A binder for this antibiotic biosynthesis monooxygenase from Gammaproteobacteria faces a mixed surface. Helices and strands bring aromatic and aliphatic side chains together beside charged groups and exposed backbone. Covering the greasy parts releases ordered water, but any polar group buried along with them needs a new partner.

The target sequence is MLTIIARPTVDPTQLEKVKAAMLELVMQSRQEEGCLFYELHQDKQQSNRFVFVETWQNKALWKQHMEGEAIRTFNEKISGAIIGFELQEMTKIA

The starting design, a 71-residue minibinder, is SEELEKEVKELAKKSPLFAQYFLNYYYQFRRNSDGGVSISEEVKEILGASAEEIKNDPMKYAYLLAKKKAQ

Structure prediction before any mutation:
């Protein structure tokens, strides 16, 4: 199993548009092969900071998701609105 | 450079996986050019570059590393 933590920081002037697109991405991603868990979290103090918490059966299925239509549609909708980003690929140990 | 920037944009459209790795390393290397967190020995070995070289050209080295990771 693969855990993904993705931490986008969003341009605050585009927050509503990006958040709506993120919610659509969550709904679409939950239906994909190999997606075991997919959540979106918004920071309580800096509302333009988000965290995706994802669990995938394996890295190959996560890579398939990354090349899929849900991600491509999301990227089109948010073009230019990401002003910071961090990605962690993790193993669940407990 | 303008040529590298165009290539990054074109590859990011073709490969969202590359785009995600590129953003991750680009912002990481830019933070380190301000004297932040050090660049790992593993990253320096993969790139064949010193921390100073990477800090002086974050876009180039983020591009190279993201291409390798996205394979």
């Amino acid at each position: 199993m693969l855990t993904i933590i993705a931490r986008p920081t969003v341009d605050p002037t585009q927050l509503e548009k990006v958040k709506a697109a993120m919610l659509e991405l969550v709904m679409q991603s939950r239906q994909e092969e190999g997606c075991l868990f997919y959540e979106l979290h918004q920071d309580k103090q800096q509302s333009n900071r988000f965290v995706f918490v994802e669990t995938w059966q394996n890295k190959a299925l996560w890579k398939q998701h990354m090349e899929g239509e849900a991600i491509r549609t999301f990227n089109e909708k948010i073009s230019g609105a990401i002003i910071g980003f961090e990605l962690q690929e993790m193993t669940k140990i407990a | 450079s303008e040529e590298l920037e165009k290539e990054v944009k074109e590859l990011a459209k073709k490969s969202p996986l590359f785009a995600q790795y590129f953003l991750n390393y680009y912002y990481q290397f830019r933070r380190n050019s301000d004297g932040g967190v050090s660049i790992s020995e593993e990253v320096k070995e993969i790139l064949g570059a010193s921390a100073e070289e990477i800090k002086n050209d974050p876009m180039k080295y983020a591009y190279l590393l993201a291409k390798k990771k996205a394979q």

Every structure and binding outcome here is computed rather than measured. Each round makes swaps in the reference, the best binder so far, which meets the target mainly through its second helix.

Round 1 makes Y21F and N24E. The binder's Y21 lies against the target's W62, L87 and E89 and hydrogen-bonds to E89, while its N24 touches F85 and L87 and hydrogen-bonds to the L87 backbone. Scored against the reference, the variant is predicted to bind far worse. No reliable pose emerges. Losing two hydrogen-bond donors and adding a charge near hydrophobic residues may both contribute.

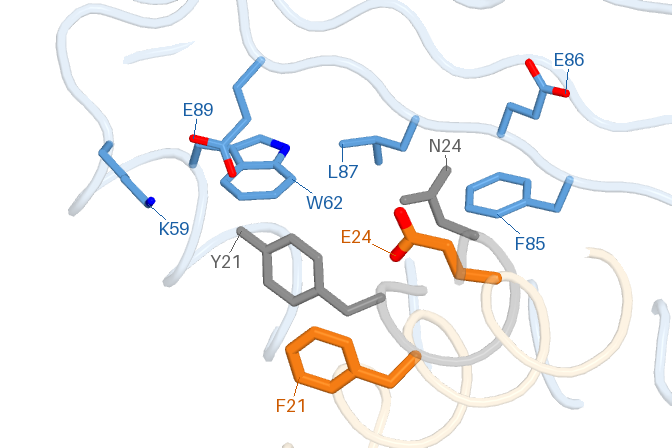
Y21F and N24E near the target's W62, F85, L87 and E89, with old side chains gray, new ones orange and target residues blue. Here and below, any dashes link polar atoms that lie close in one sampled model; the text follows the consensus of the predictions, so the two can differ.

Round 2 combines K14Y, Q20R, Y21L and L23F. The binder's K14 backbone bonds to the target's R72, Q20 rests on the target's M66, F85 and L87, and L23 also meets F85; Y21 is as before. One would expect much weaker binding. The model cannot place this variant with confidence, so the cause is uncertain, though arginine seems ill suited to such greasy neighbors.

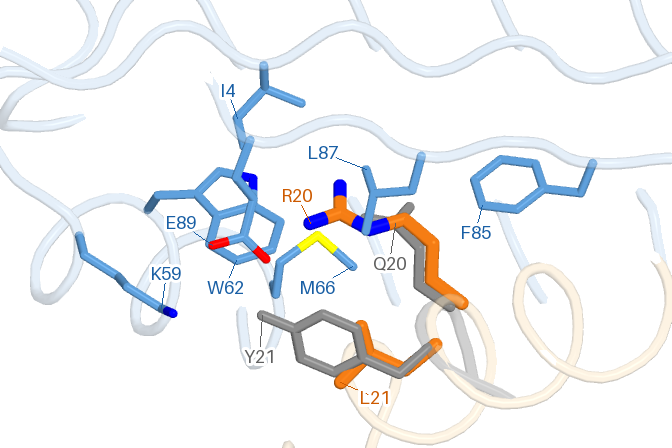
Q20R and Y21L, laid onto the earlier pose, near the target's W62, M66, F85 and L87.

Round 3 pairs Q20F, at that same greasy patch, with Y27F, where the binder's tyrosine covers the target's I83, G84 and F85. Predicted binding rises, and both swaps are carried forward. F20 keeps the target's M66 and F85 and trades L87 for F74 and N75, while F27 retains the tyrosine's partners. The binder's P16 also gains the target's E67. A ring filling space between helix and strand is a plausible explanation, but neither swap is tested alone.

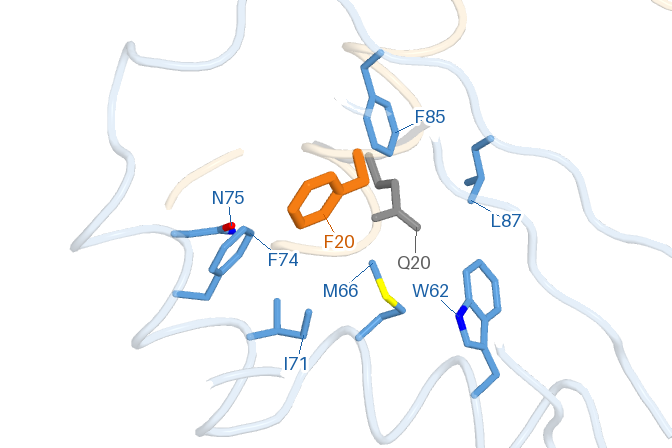
Q20F among the target's M66, F74, N75, F85 and L87.

Round 4 tries A19F, replacing a binder alanine that has no steady target contact. Its computed binding is judged better, and it becomes the reference. The new ring reaches the target's N75, probably extending the covered surface beyond what a methyl group can reach.

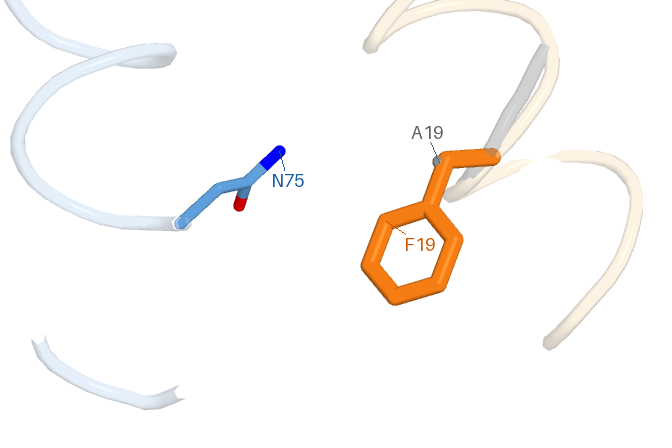
A19F beside the target's N75.

Round 5 makes K13R, K14R, S15A and P16N where the binder's first helix turns into its second. The backbones of both lysines bond to the target's R72, S15 hydrogen-bonds to its E67, and P16 sits against its E67, I71 and R72. The variant is expected to bind far more weakly. It has no dependable pose. Serine and proline often shape the start of a helix, so replacing them may disturb the turn as well as its contacts.

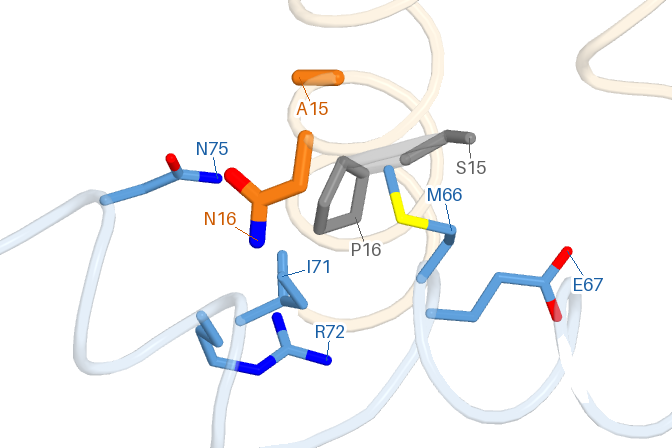
P16N and S15A near the target's E67, I71 and R72.

Round 6 couples S15A with F20Y. The binder's serine bonds to the target's E67, and its phenylalanine nestles among M66, F74, N75 and F85. Modelled binding drops sharply. A15 only grazes E67, although the binder's L17 backbone now bonds to it. Y20 hydrogen-bonds to the target's N75 but loses F74, and the binder's F19 leaves N75. Either the missing serine hydroxyl or an awkward fit of the tyrosine could be responsible.

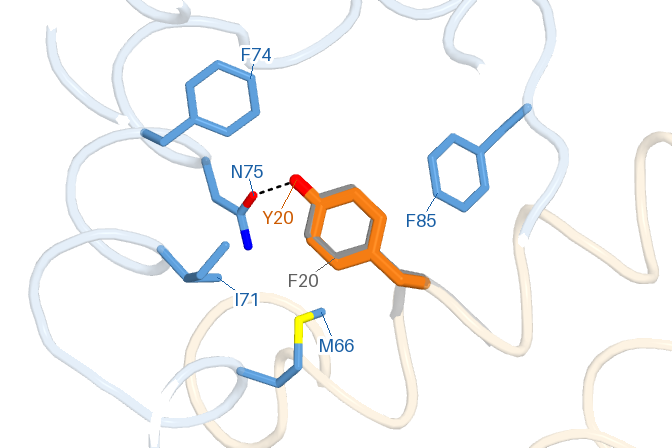
F20Y among the target's M66, F74, N75 and F85.

Round 7 changes that same phenylalanine alone, with F20M. Predicted binding is worse than the reference's. Methionine touches the target's W62, M66, F85 and L87 but misses F74 and N75, and the binder's F19 again loses N75. Hydrophobicity alone is apparently not enough: a flexible chain settles differently from a broad, rigid ring.

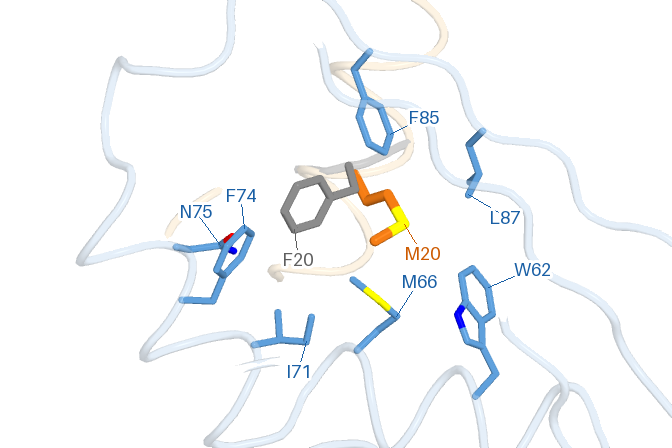
F20M among the target's W62, M66, F74, F85 and L87.

Round 8 introduces N32A and S33A in the binder's second helix, where neither residue steadily touches the target. One would expect this variant to bind more tightly, and both swaps are kept. The alanines make no steady contact either, so contacts do not explain the gain. Alanine favors helices and may stabilize the one that carries the interface.

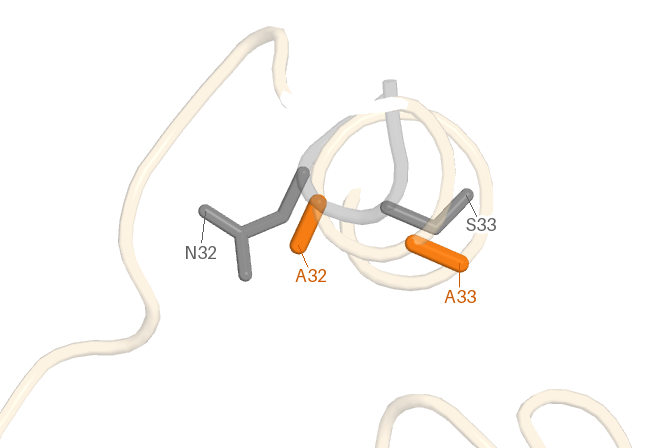
N32A and S33A, with no target residue close enough to be drawn.

Round 9 tests R31N at a binder arginine that forms a salt bridge with the target's E86. Computed binding stays about level, and the reference keeps its arginine. Asparagine makes no steady contact, which suggests that the bridge contributes little. Ion pairs often barely repay the cost of shedding water.

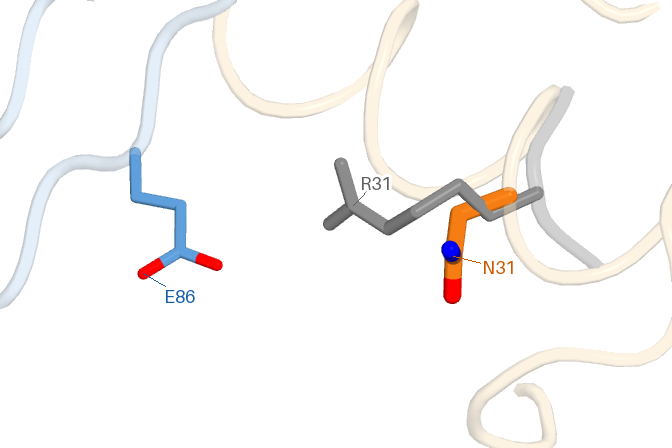
R31N beside the target's E86.

Round 10 restores starting residues with F19A, F20Q, F27Y and A33S. The binder's three rings touch the target's N75, the pocket by F74 and the I83 to F85 stretch, respectively; A33 has no steady partner. The variant is judged far worse in predicted binding. A19 loses contact, Q20 returns to the target's M66, F85 and L87, and Y27 keeps the same neighbors. The binder's L17 also loses the target's E67. The result supports the earlier swaps as a group without ranking them.

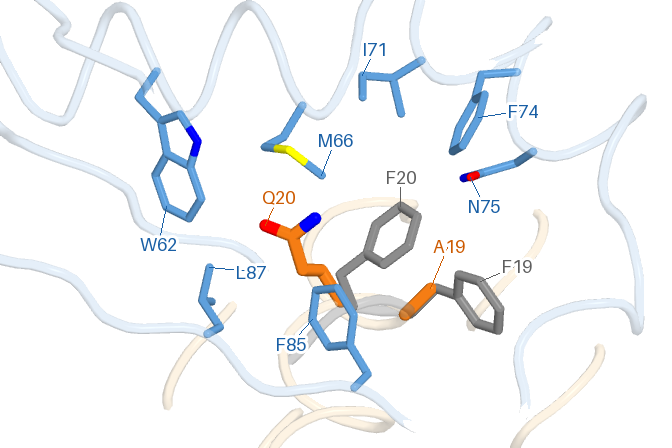
F20Q and F19A near the target's M66, F74, N75 and F85.

Round 11 makes Y21V and N24K, at the binder residues that hydrogen-bond to the target's E89 and L87 backbone. Weaker binding is expected. V21 has no steady contact, and the binder's L17 slips off the target's E67, whereas K24 preserves the packing and backbone bond of asparagine. The short valine is therefore the likelier culprit, though lysine may carry its own cost.

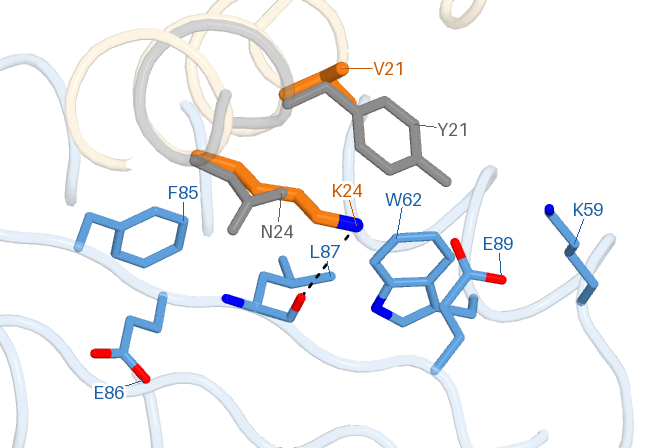
N24K and Y21V near the target's W62, F85, L87 and E89.

Round 12 brings F20W, I46E, S50T and M59I. Of these binder residues only F20 steadily touches the target, at M66, F74, N75 and F85. Predicted binding rises, and all four swaps enter the reference. W20 keeps those partners, adds the target's I78 and I82, and hydrogen-bonds to N75. The indole plausibly fills more of the pocket while its NH satisfies a polar neighbor. The other three still make no steady contact but may help through the fold.

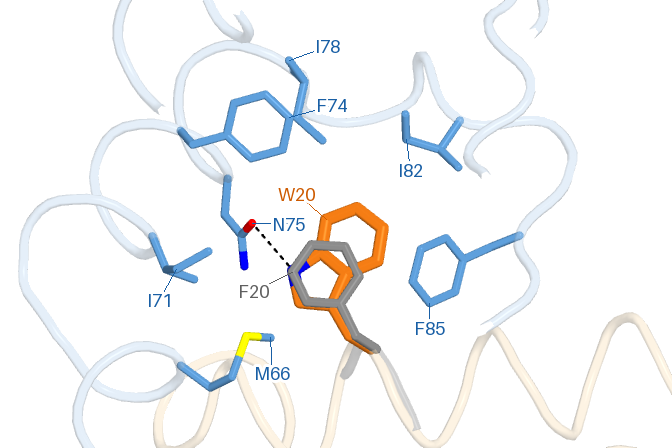
F20W among the target's M66, F74, N75, I78, I82 and F85.

Round 13 pairs L17R with Y21F. The binder's leucine lies against the target's W62, K63, M66 and E67; its tyrosine touches W62 and L87 and bonds to E89. Modelled binding is judged worse. R17 loses W62, and F21 keeps its packing but cannot bond to E89. The binder's L23 gains the target's I82, but its P16 loses E67, and its K69 and Q71 lose backbone bonds to the target's K63. Both the leucine's greasy cover and the tyrosine's hydroxyl may matter.

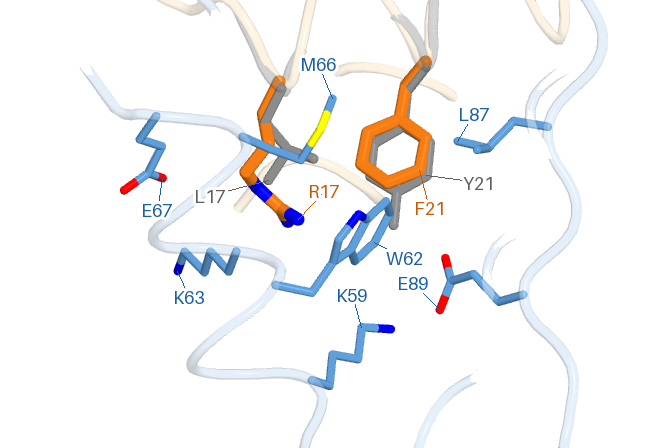
L17R and Y21F near the target's W62, K63, M66 and E89.

Round 14 combines F19A, W20Q, N24Q and Y61F. The binder's F19 now only brushes the target's N75, W20 fills the pocket, N24 bonds to the target's L87 backbone, and the binder's Y61 has no steady contact. One would expect far weaker binding. A19 and F61 have no steady partners, Q20 retreats to the target's M66, F85 and L87, and Q24 loses the backbone bond. The binder's Y21 also leaves L87, and both bonds to the target's K63 disappear. Emptying the pocket is probably a major cost.

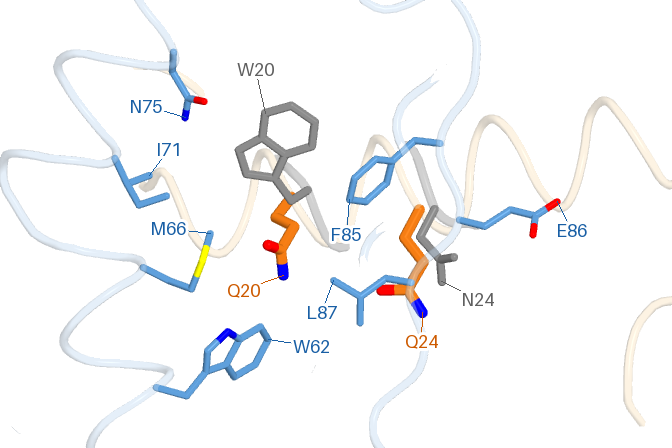
W20Q and N24Q near the target's M66, N75, F85 and L87.

Round 15 makes K14S, W20Q, F27Q and E46D. The binder's K14 backbone bonds to the target's R72, W20 occupies the pocket, F27 covers the target's I83 to F85, and E46 makes no steady contact. Predicted binding falls steeply. S14 retains the backbone bond and D46 stays uninvolved, but Q20 again withdraws, and several neighboring contacts shift or vanish. Q27 hydrogen-bonds to the target's F85 backbone and E86; these new bonds apparently cannot offset the lost nonpolar packing.

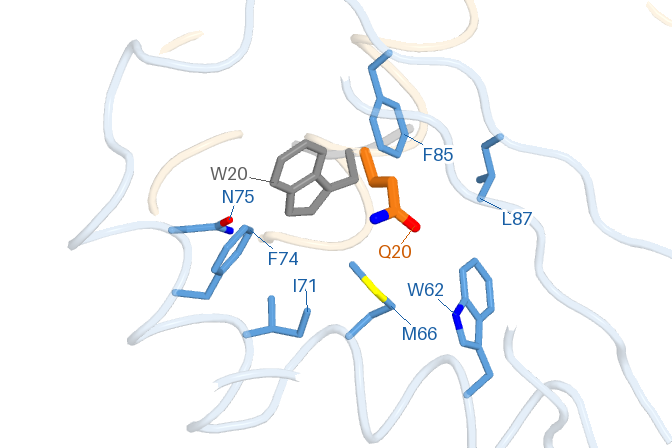
W20Q among the target's M66, F74, N75, F85 and L87.

Round 16 tries F27L alone, at the binder ring covering the target's I83, G84 and F85. Computed binding is about equivalent, and phenylalanine stays. Leucine gives up I83 but keeps G84 and F85, suggesting that nonpolar cover matters more here than aromaticity.

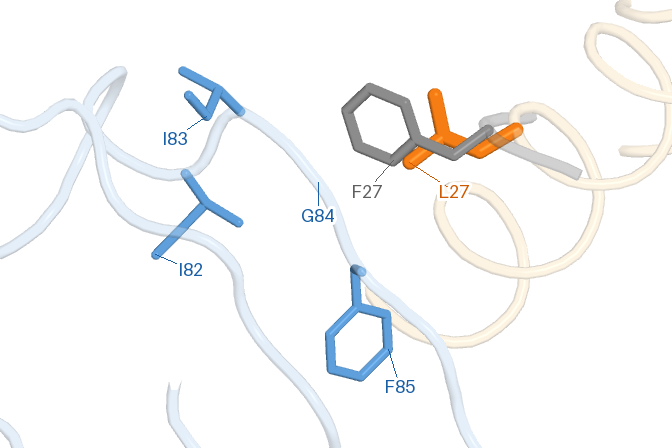
F27L beside the target's I83, G84 and F85.

Round 17 introduces K14W, L23Y, N24F and Q71E. The binder's K14 and Q71 make backbone bonds to the target's R72 and K63, its L23 and N24 both touch the target's F85, and N24 bonds to the L87 backbone. The variant is expected to bind much more weakly. W14 and E71 keep their bonds. Y23 leaves F85 and merely skims the target's I82, while F24 lies on F85, E86 and L87 without a hydrogen bond. Large rings may fit poorly at these two positions.

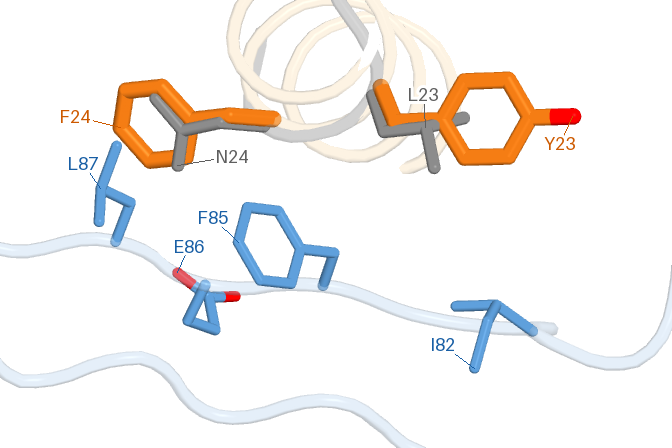
N24F and L23Y near the target's I82, F85, E86 and L87.

Round 18 makes K14Y, P16K, F19N and F27L. The binder's K14 backbone bonds to the target's R72, P16 rests on its E67, I71 and R72, F19 brushes its N75, and F27 covers its I83 to F85. Predicted binding drops greatly. No convincing pose is found. F27L was tolerated alone, so suspicion falls on the others, particularly the lysine that replaces a rigid proline beside the target's positive R72.

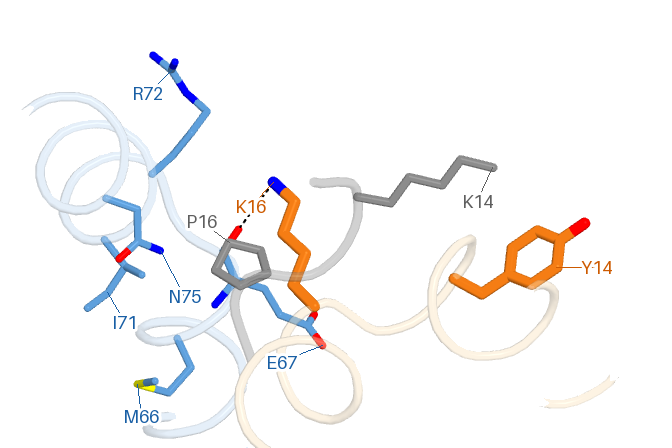
P16K and K14Y near the target's E67, I71 and R72.

The best design overall is the round 12 variant, carrying A19F, Q20W, Y27F, N32A, S33A, I46E, S50T and M59I. It is predicted to bind far better than the start, with a confidently modelled interface.

Its sequence is SEELEKEVKELAKKSPLFFWYFLNYYFQFRRAADGGVSISEEVKEELGATAEEIKNDPIKYAYLLAKKKAQ

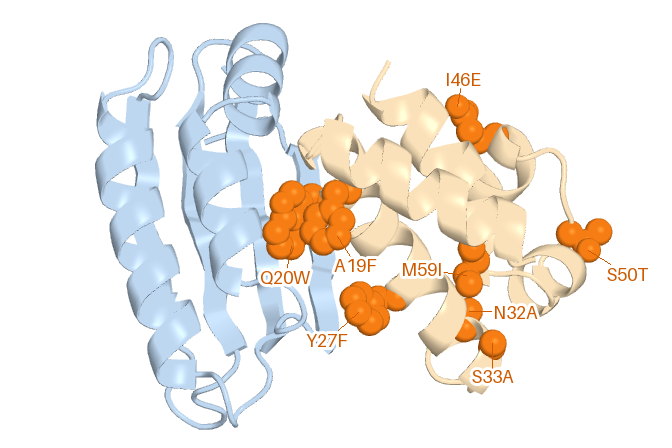
The final complex, with the target pale blue, the binder pale orange and side chains that differ from the start as orange spheres.

For this target, the predictions favor a large aromatic at binder position 20, best of all tryptophan, which spans the target's M66, F74, I78, I82 and F85 and bonds to N75. Phenylalanine at binder position 19 helped when introduced, although its contact later fades. Position 27 accepts phenylalanine or leucine over the target's G84 and F85, alanines at 32 and 33 help together, and the salt bridge from 31 appears dispensable.

Evidence from combined swaps also favors keeping the binder's S15 and P16 by the target's E67 and R72, L17 against W62, and L23 against F85. The binder's Y21 and N24 supply hydrogen-bond donors for the target's E89 and L87 backbone. The changes to avoid, by these predictions, are a polar or flexible chain at binder position 20, a remodelled turn before the second helix, and swaps that strip those donors from 21 and 24.